Designing a nanobody against a HigA family antidote protein

How can a binder cover an oily patch while also satisfying the charges beside it? This site on a bacterial addiction module antidote protein of the HigA family sets phenylalanine, leucine, methionine and proline among glutamates and a lysine. Nonpolar groups gain from being buried, whereas charged groups need water or a polar partner.

Target sequence: MSNMIPLEHPGAILLEEFIEPLGLTPYKVAKEIGIQQTALGEILKGKRGISIYVGLKLAKFFGMSEEYFVKLQMQYDLDKAKKSKNSSIGKIIPFRPKGRKPSEVEELQEA

Starting nanobody sequence: EVQLVESGGGLVQPGGSLTLSCAASGSTSGIQIMAWYRQAPGKKRELVAGFSVGGVDGYMDSVKGRFTISRDNAKNSVYLQMNSLRAEDTAVYYCAAIVIIGILTIRYWGQGTLVTVSS

In silico complex, binder last:
């Protein structure tokens, strides 16, 4: 059997690289950004994603660029979706204007 | 790539003070958090204090009120002022930097500086 390394959830990164190195607790962070402890707890456990509004609050609190946590979550969601649904995406036929040959469409996509 | 060099460790009596320094060099623009950790013989490395570029700082409970982390942006340096030192503060103290490049996080460590508190 091969070993699988799971995708690193944004909540794990938040806990290990932001909360813990600053000597903070999940309770303190949730209080300071004004969200429920249970909501942050689910995020840190990987059961809930970081919403845009929560991501903006976290970025403000930690002094990051405003979109950092939002982009972190988006990249995770993209990677997960591509891994689990790749075959159905591959079956979608790109739209072609009338009269355009498939080779021209394929060439444009390669660029 | 970031290099970290700690200094300021040494032998001190209980109740004494030391200031540790950590100088960062290299590609330092991505540093978001700098922290001090310590490791006593036979124990796990533990957080002592941390500081973010956004101004958030924190301390482990046993050092609150005795230790202060501070920063000199012009010198790319972080300091740990340690007062009222106790025997249990004896450890190798490590500086760490958490660098963000895009969404990638990279942690760098210094080589450590020994602090011995002994009568």
């Amino acid at each position: 059997m091969s070993n699988m390394i799971p995708l690193e959830h944004p909540g794990a990164i938040l806990l290990e690289e932001f909360i813990e190195p600053l000597g903070l607790t999940p309770y303190k962070v949730a209080k300071e950004i004004g969200i429920q402890q249970t909501a942050l707890g689910e995020i840190l456990k990987g059961k809930r994603g970081i919403s845009i509004y929560v991501g903006l609050k976290l970025a403000k609190f930690f002094g990051m660029s405003e979109e950092y946590f939002v982009k972190l979550q988006m990249q995770y969601d993209l990677d997960k979706a591509k891994k689990s649904k790749n075959s159905s995406i591959g079956k979608i036929i790109p739209f072609r204007p009338k009269g355009r040959k498939p080779s021209e469409v394929e060439e444009l996509q390669e660029a | 790539e970031v290099q970290l060099v700690e200094s300021g460790g040494g032998l001190v009596q209980p109740g004494g003070s030391l200031t540790l320094s950590c100088a960062a060099s290299g590609s330092t623009s991505g540093i978001q958090i700098m922290a001090w950790y310590r490791q006593a013989p036979g124990k796990k490395r533990e957080l002592v204090a941390g500081f973010s570029v956004g101004g958030v700082d924190g301390y482990m409970d046993s050092v609150k009120g005795r230790f202060t982390i501070s920063r000199d942006n012009a010198k790319n340096s972080v300091y740990l002022q340690m007062n009222s030192l106790r025997a249990e503060d004896t450890a190798v103290y490590y500086c760490a930097a958490i660098v963000i490049i895009g969404i990638l996080t990279i942690r760098y460590w210094g080589q450590g500086t020994l602090v011995t508190v002994s009568s």

All structures and binding outcomes here are computed, not measured. Each variant is made from the incumbent, the best design so far, and compared with it.

1. What does T105R do to the interaction with the target? It is predicted to loosen it. The binder's Thr105, in CDR3, rests against target Glu17. Arginine might seem a natural partner for that acid, but the variant has no reliable modelled placement, perhaps because the longer side chain lacks room. Thr105 stays.

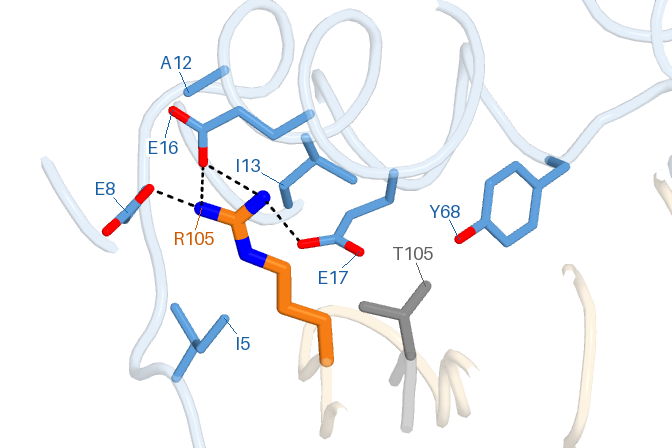
T105R near target Glu16, Glu17 and Tyr68, with the old side chain gray, the new one orange and target residues blue. Dashes in these pictures mark polar contacts in a single prediction; some don't hold up in repeat predictions, and the text doesn't count them.

2. How would binding shift if the binder took on G58F? It would likely weaken sharply. Gly58, in CDR2, forms a hydrogen bond from its backbone to that of target Leu22, and with phenylalanine no convincing complex emerges. Such a close approach may leave no space for a ring, and the glycine stays.

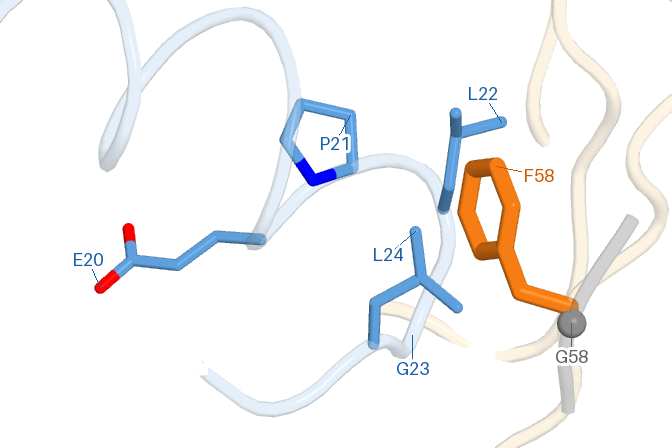
G58F laid onto the earlier design's pose, near target Pro21, Leu22 and Gly23.

3. Would I33L, G50R and Y59R together hurt how this binder sticks? Yes, they are predicted to hurt badly. Ile33 in CDR1 lies against target Phe18 and Leu22. In CDR2, Gly50 grazes target Pro21 and Leu22, and Tyr59 grazes Leu22. The variant's placement is uncertain. Two new charges beside a nonpolar patch could be costly, but no single mutation can be blamed, and none is kept.

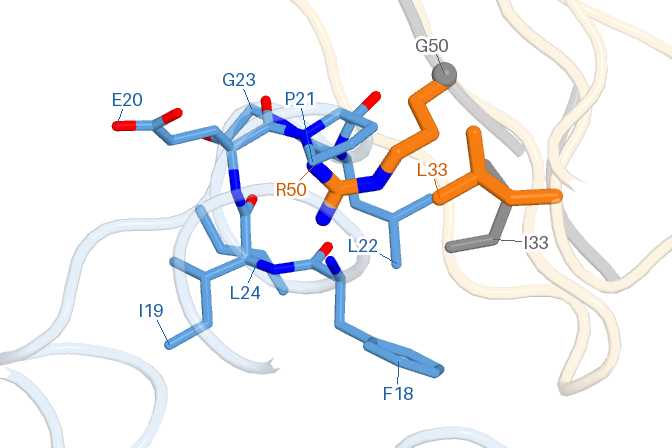
G50R and I33L laid onto the earlier design's pose, near target Phe18, Pro21 and Leu22.

4. Would a variant with Q32R, I33L and I100L outcompete the incumbent? No, it is expected to lose by a wide margin. In the incumbent, Gln32 of CDR1 meets target Met64, Ile33 meets Phe18 and Leu22, and Ile100 of CDR3 meets Phe18, Met64 and Tyr68. No dependable arrangement replaces these contacts. Reshaping all three side chains may spoil the fit, though their effects cannot be separated.

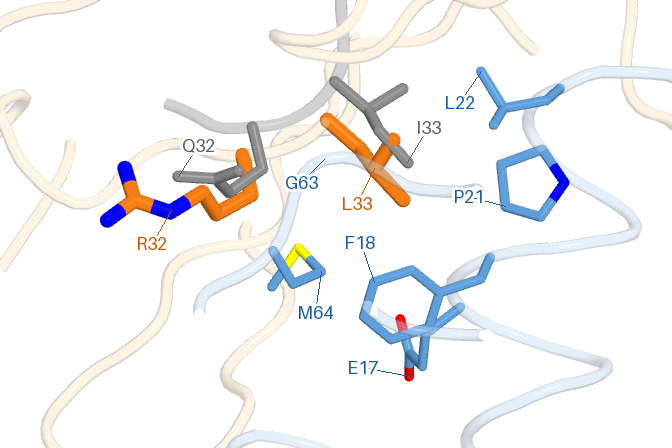
I33L and Q32R near target Phe18, Leu22 and Met64.

5. True or false: would F51I, G54S and I106S together favor binding? True, according to the prediction. In CDR2, Ile51 brushes target Leu22 as Phe51 does, while Ser54 gives up the faint contact of Gly54 with target Phe62 and Gly63. Position 106 in CDR3 has no lasting contact before or after. The contacts do not explain the gain. All three mutations enter the incumbent.

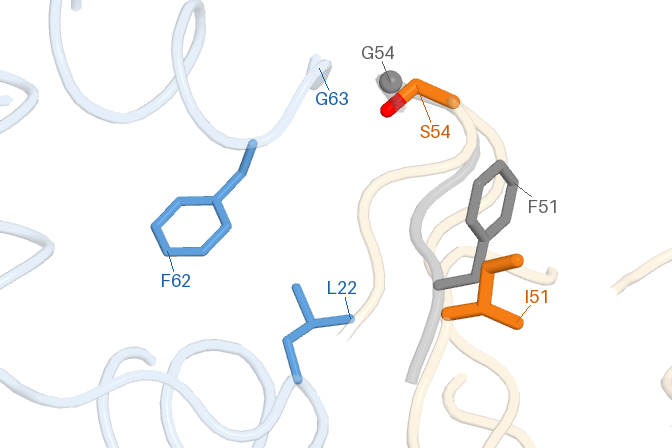
G54S and F51I near target Leu22, Phe62 and Gly63.

6. What does S52Y do to the interaction? It loosens the modelled interaction greatly. The small Ser52 of CDR2 nestles against target Leu22, whereas the tyrosine variant finds no trustworthy fit. The ring is probably too large for this space, and Ser52 remains.

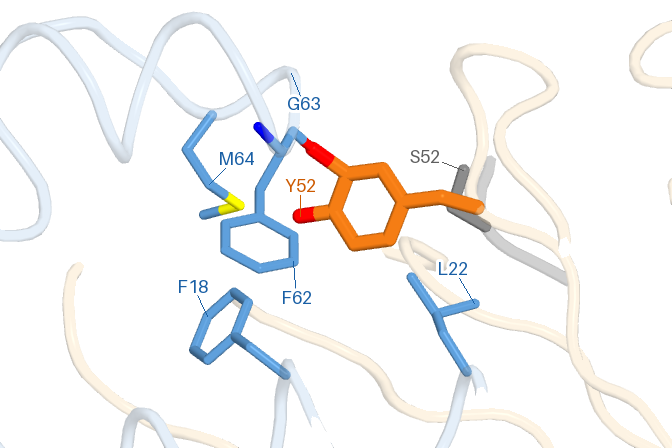
S52Y near target Phe18, Leu22 and Phe62.

7. How would binding shift with I100M? It would likely weaken. Methionine at this CDR3 position reaches the same target residues as isoleucine: Phe18, Met64 and Tyr68. The contacts alone therefore give no reason, although a flexible chain may cost more to hold still than a branched one. Ile100 stays.

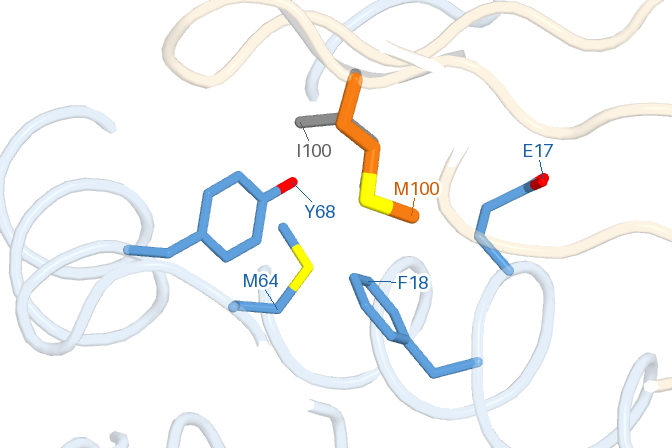
I100M near target Phe18, Met64 and Tyr68.

8. Would I103L hurt how the binder sticks? No, it is actually predicted to help. In CDR3, Ile103 lies along target Lys71, Leu72 and Gln75, and leucine keeps these partners while adding Tyr68. Branching farther from the backbone may suit this helix, even though binder Thr105 loses a hydrogen bond to Tyr68. Leu103 is carried forward.

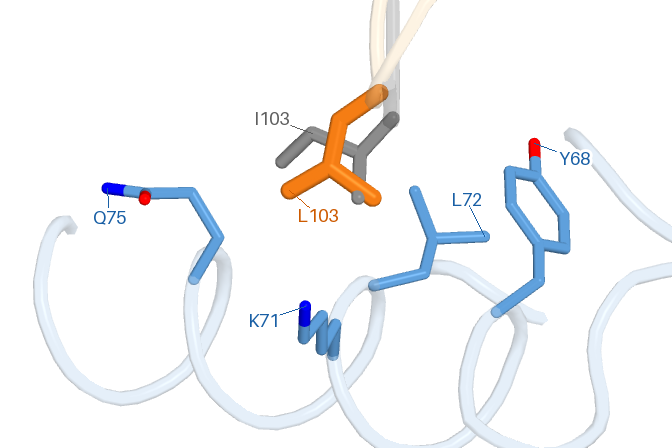
I103L near target Tyr68, Lys71, Leu72 and Gln75.

9. Would the G58R variant outcompete the incumbent? No, it is predicted to lose heavily. The incumbent's Gly58 bonds to the backbone of target Leu22, while the arginine variant cannot be placed with confidence. Since an aromatic and a charged replacement both fare poorly, glycine's small size or backbone freedom probably matters.

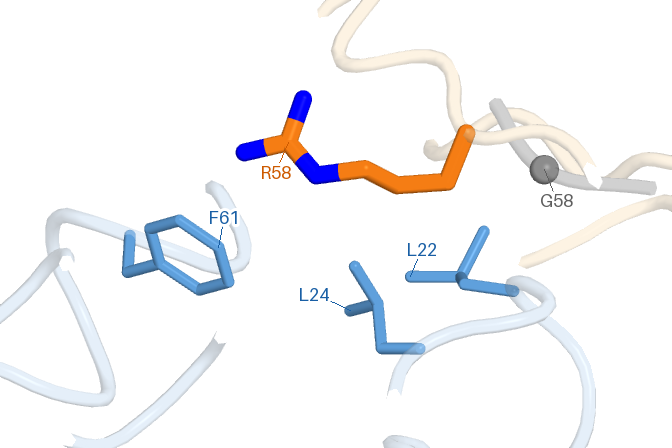
G58R near target Leu22, Leu24 and Phe61.

10. True or false: would V56I favor binding relative to the incumbent? True, as computed. In the incumbent, Val56 of CDR2 only skims target Leu22, Leu24 and Phe61. Isoleucine, one carbon larger, settles against Leu22, Phe61 and Phe62, and plausibly fills this oily space better. Binder Ser54 gains a hydrogen bond to the Phe62 backbone, while Gly58 loses its bond to Leu22. Ile56 joins the incumbent.

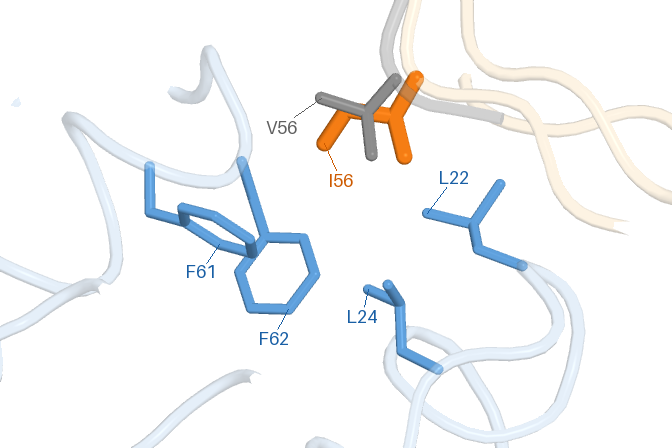
V56I near target Leu22, Leu24, Phe61 and Phe62.

11. What does S54G do to the interaction? Nothing notable; the predicted interaction holds. Glycine gives up the hydrogen bond from binder Ser54 to the backbone of target Phe62 and makes no stable contact instead. That bond may be worth little because water can replace it. The incumbent keeps Ser54.

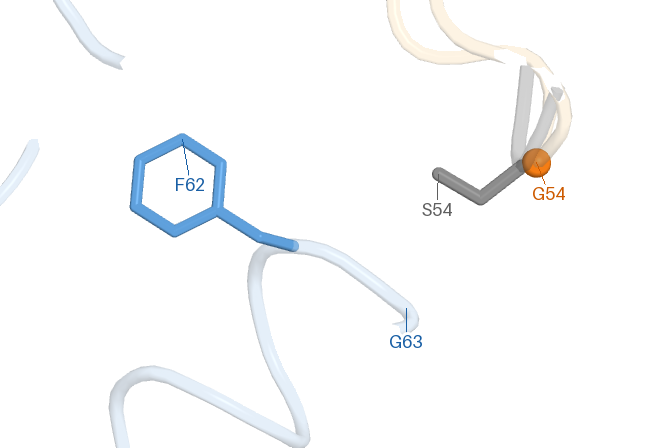
S54G near target Phe62 and Gly63.

12. How would binding shift if the binder took on I33T? It is expected to weaken greatly. Ile33 covers target Phe18 and Leu22, but the variant sits differently, with Thr33 only just reaching target Ile13, Glu17 and Tyr68. A smaller, polar side chain seems unable to anchor CDR1 on the oily patch. Ile33 stays.

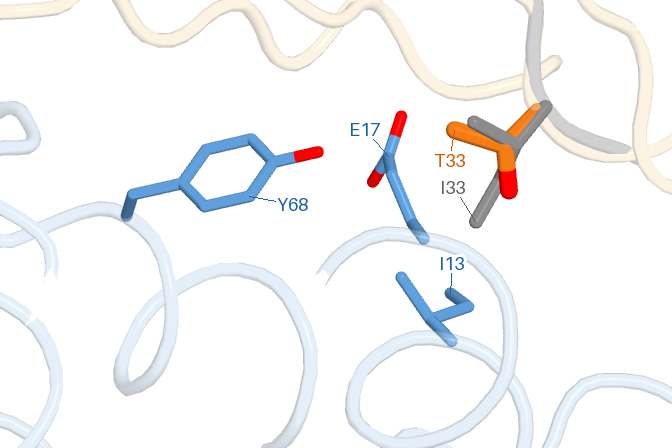
I33T with the old binder laid onto the new pose, near target Ile13, Glu17 and Tyr68.

13. Would D57P hurt the binder's hold? Yes, the predicted harm is large. Asp57 in CDR2 merely grazes target Leu22, and proline makes no steady contact. The losses extend to its neighbors: Ser52 and Ile56 come away from Leu22, and Ser54 loses its bond to target Phe62. Proline's constrained backbone probably distorts the loop, and Asp57 is retained.

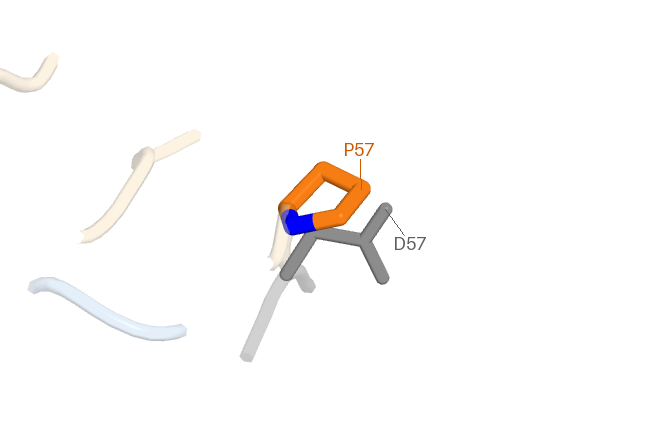
D57P, with no target residue close enough to be drawn.

14. Would the I33F variant outcompete the incumbent? No, it is predicted to fall far behind. Ile33 fits against target Phe18 and Leu22, but phenylalanine yields no credible complex. Taken with the threonine result, this suggests that the position needs a particular size and shape as well as nonpolar character.

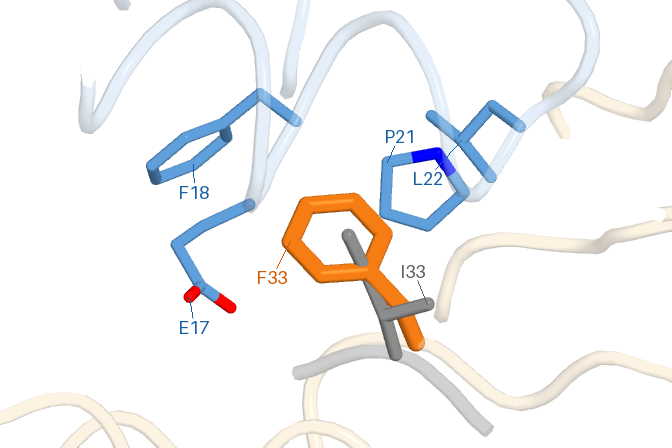
I33F near target Phe18, Pro21 and Leu22.

15. True or false: would S52T, S54G and D57T together favor binding? False; these CDR2 mutations are predicted to disfavor it. Thr52 still rests on target Leu22, but Gly54 lacks the bond to target Phe62, and Thr57 loses a light touch on Leu22. Binder Ile56 also slips off both residues. As S54G alone changes little, one or both threonines may shift the loop, though neither is tested alone. The incumbent stands.

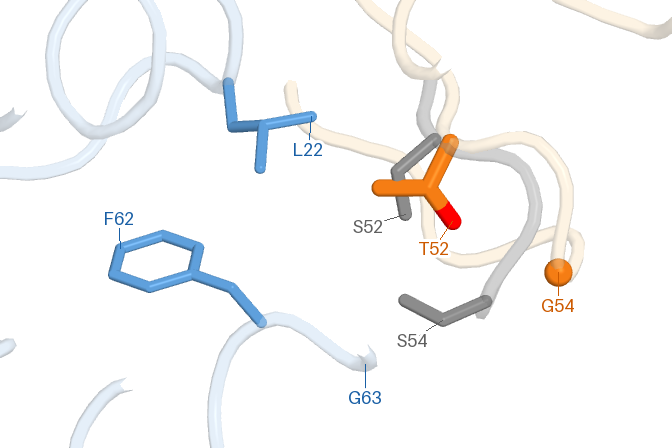
S52T and S54G near target Leu22, Phe62 and Gly63.

16. What does R107Y do to the interaction? It is predicted to loosen it severely. Arg107 in CDR3 forms a salt bridge with target Glu17 and a hydrogen bond to the Glu16 backbone, whereas tyrosine simply leans on Glu17. Elsewhere, binder Gly58 regains its bond to target Leu22 and Ser54 loses its bond to Phe62. The missing charge pair is the likeliest cause, and Arg107 stays.

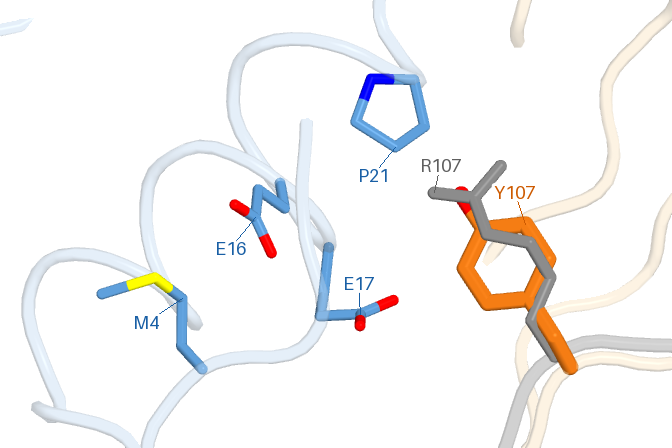
R107Y near target Glu16, Glu17 and Pro21.

The best design overall is variant 10, which carries F51I, G54S, V56I, I103L and I106S. Its interface is modelled with confidence, and its predicted binding is far better than that of the starting nanobody.

Final nanobody sequence: EVQLVESGGGLVQPGGSLTLSCAASGSTSGIQIMAWYRQAPGKKRELVAGISVSGIDGYMDSVKGRFTISRDNAKNSVYLQMNSLRAEDTAVYYCAAIVIIGLLTSRYWGQGTLVTVSS

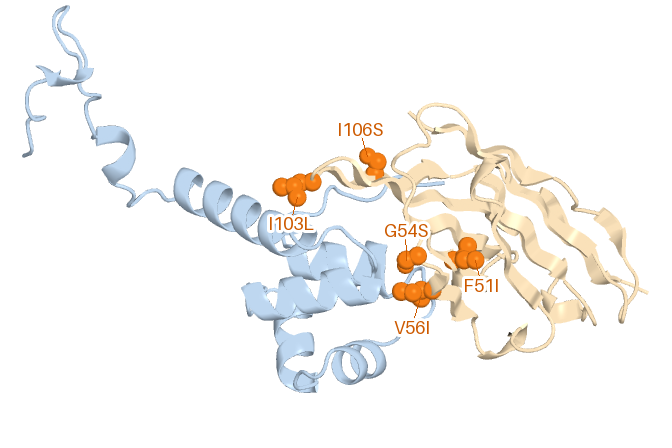
The whole final complex, with the target pale blue, the binder pale orange and side chains that differ from the start as orange spheres.

For this target, the predictions favor branched nonpolar side chains over the oily patch: binder Ile33 on target Phe18 and Leu22, Ile56 on Leu22, Phe61 and Phe62, Ile100 on Phe18, Met64 and Tyr68, and Leu103 along the helix from Tyr68 to Gln75. Binder Leu47 and Ile98 cover target Pro21, though no variant tests them. At the acidic edge, the favored partners for target Glu17 are a positive Arg107 and a compact Thr105, which again bonds to target Tyr68 in the final model.

The predictions also favor small residues at binder positions 52 and 58, while position 54 accepts serine or glycine. They argue against bulk at 52 or 58, proline at 57, threonine or phenylalanine at 33, methionine at 100, arginine at 105, and trading the charge at 107 for tyrosine.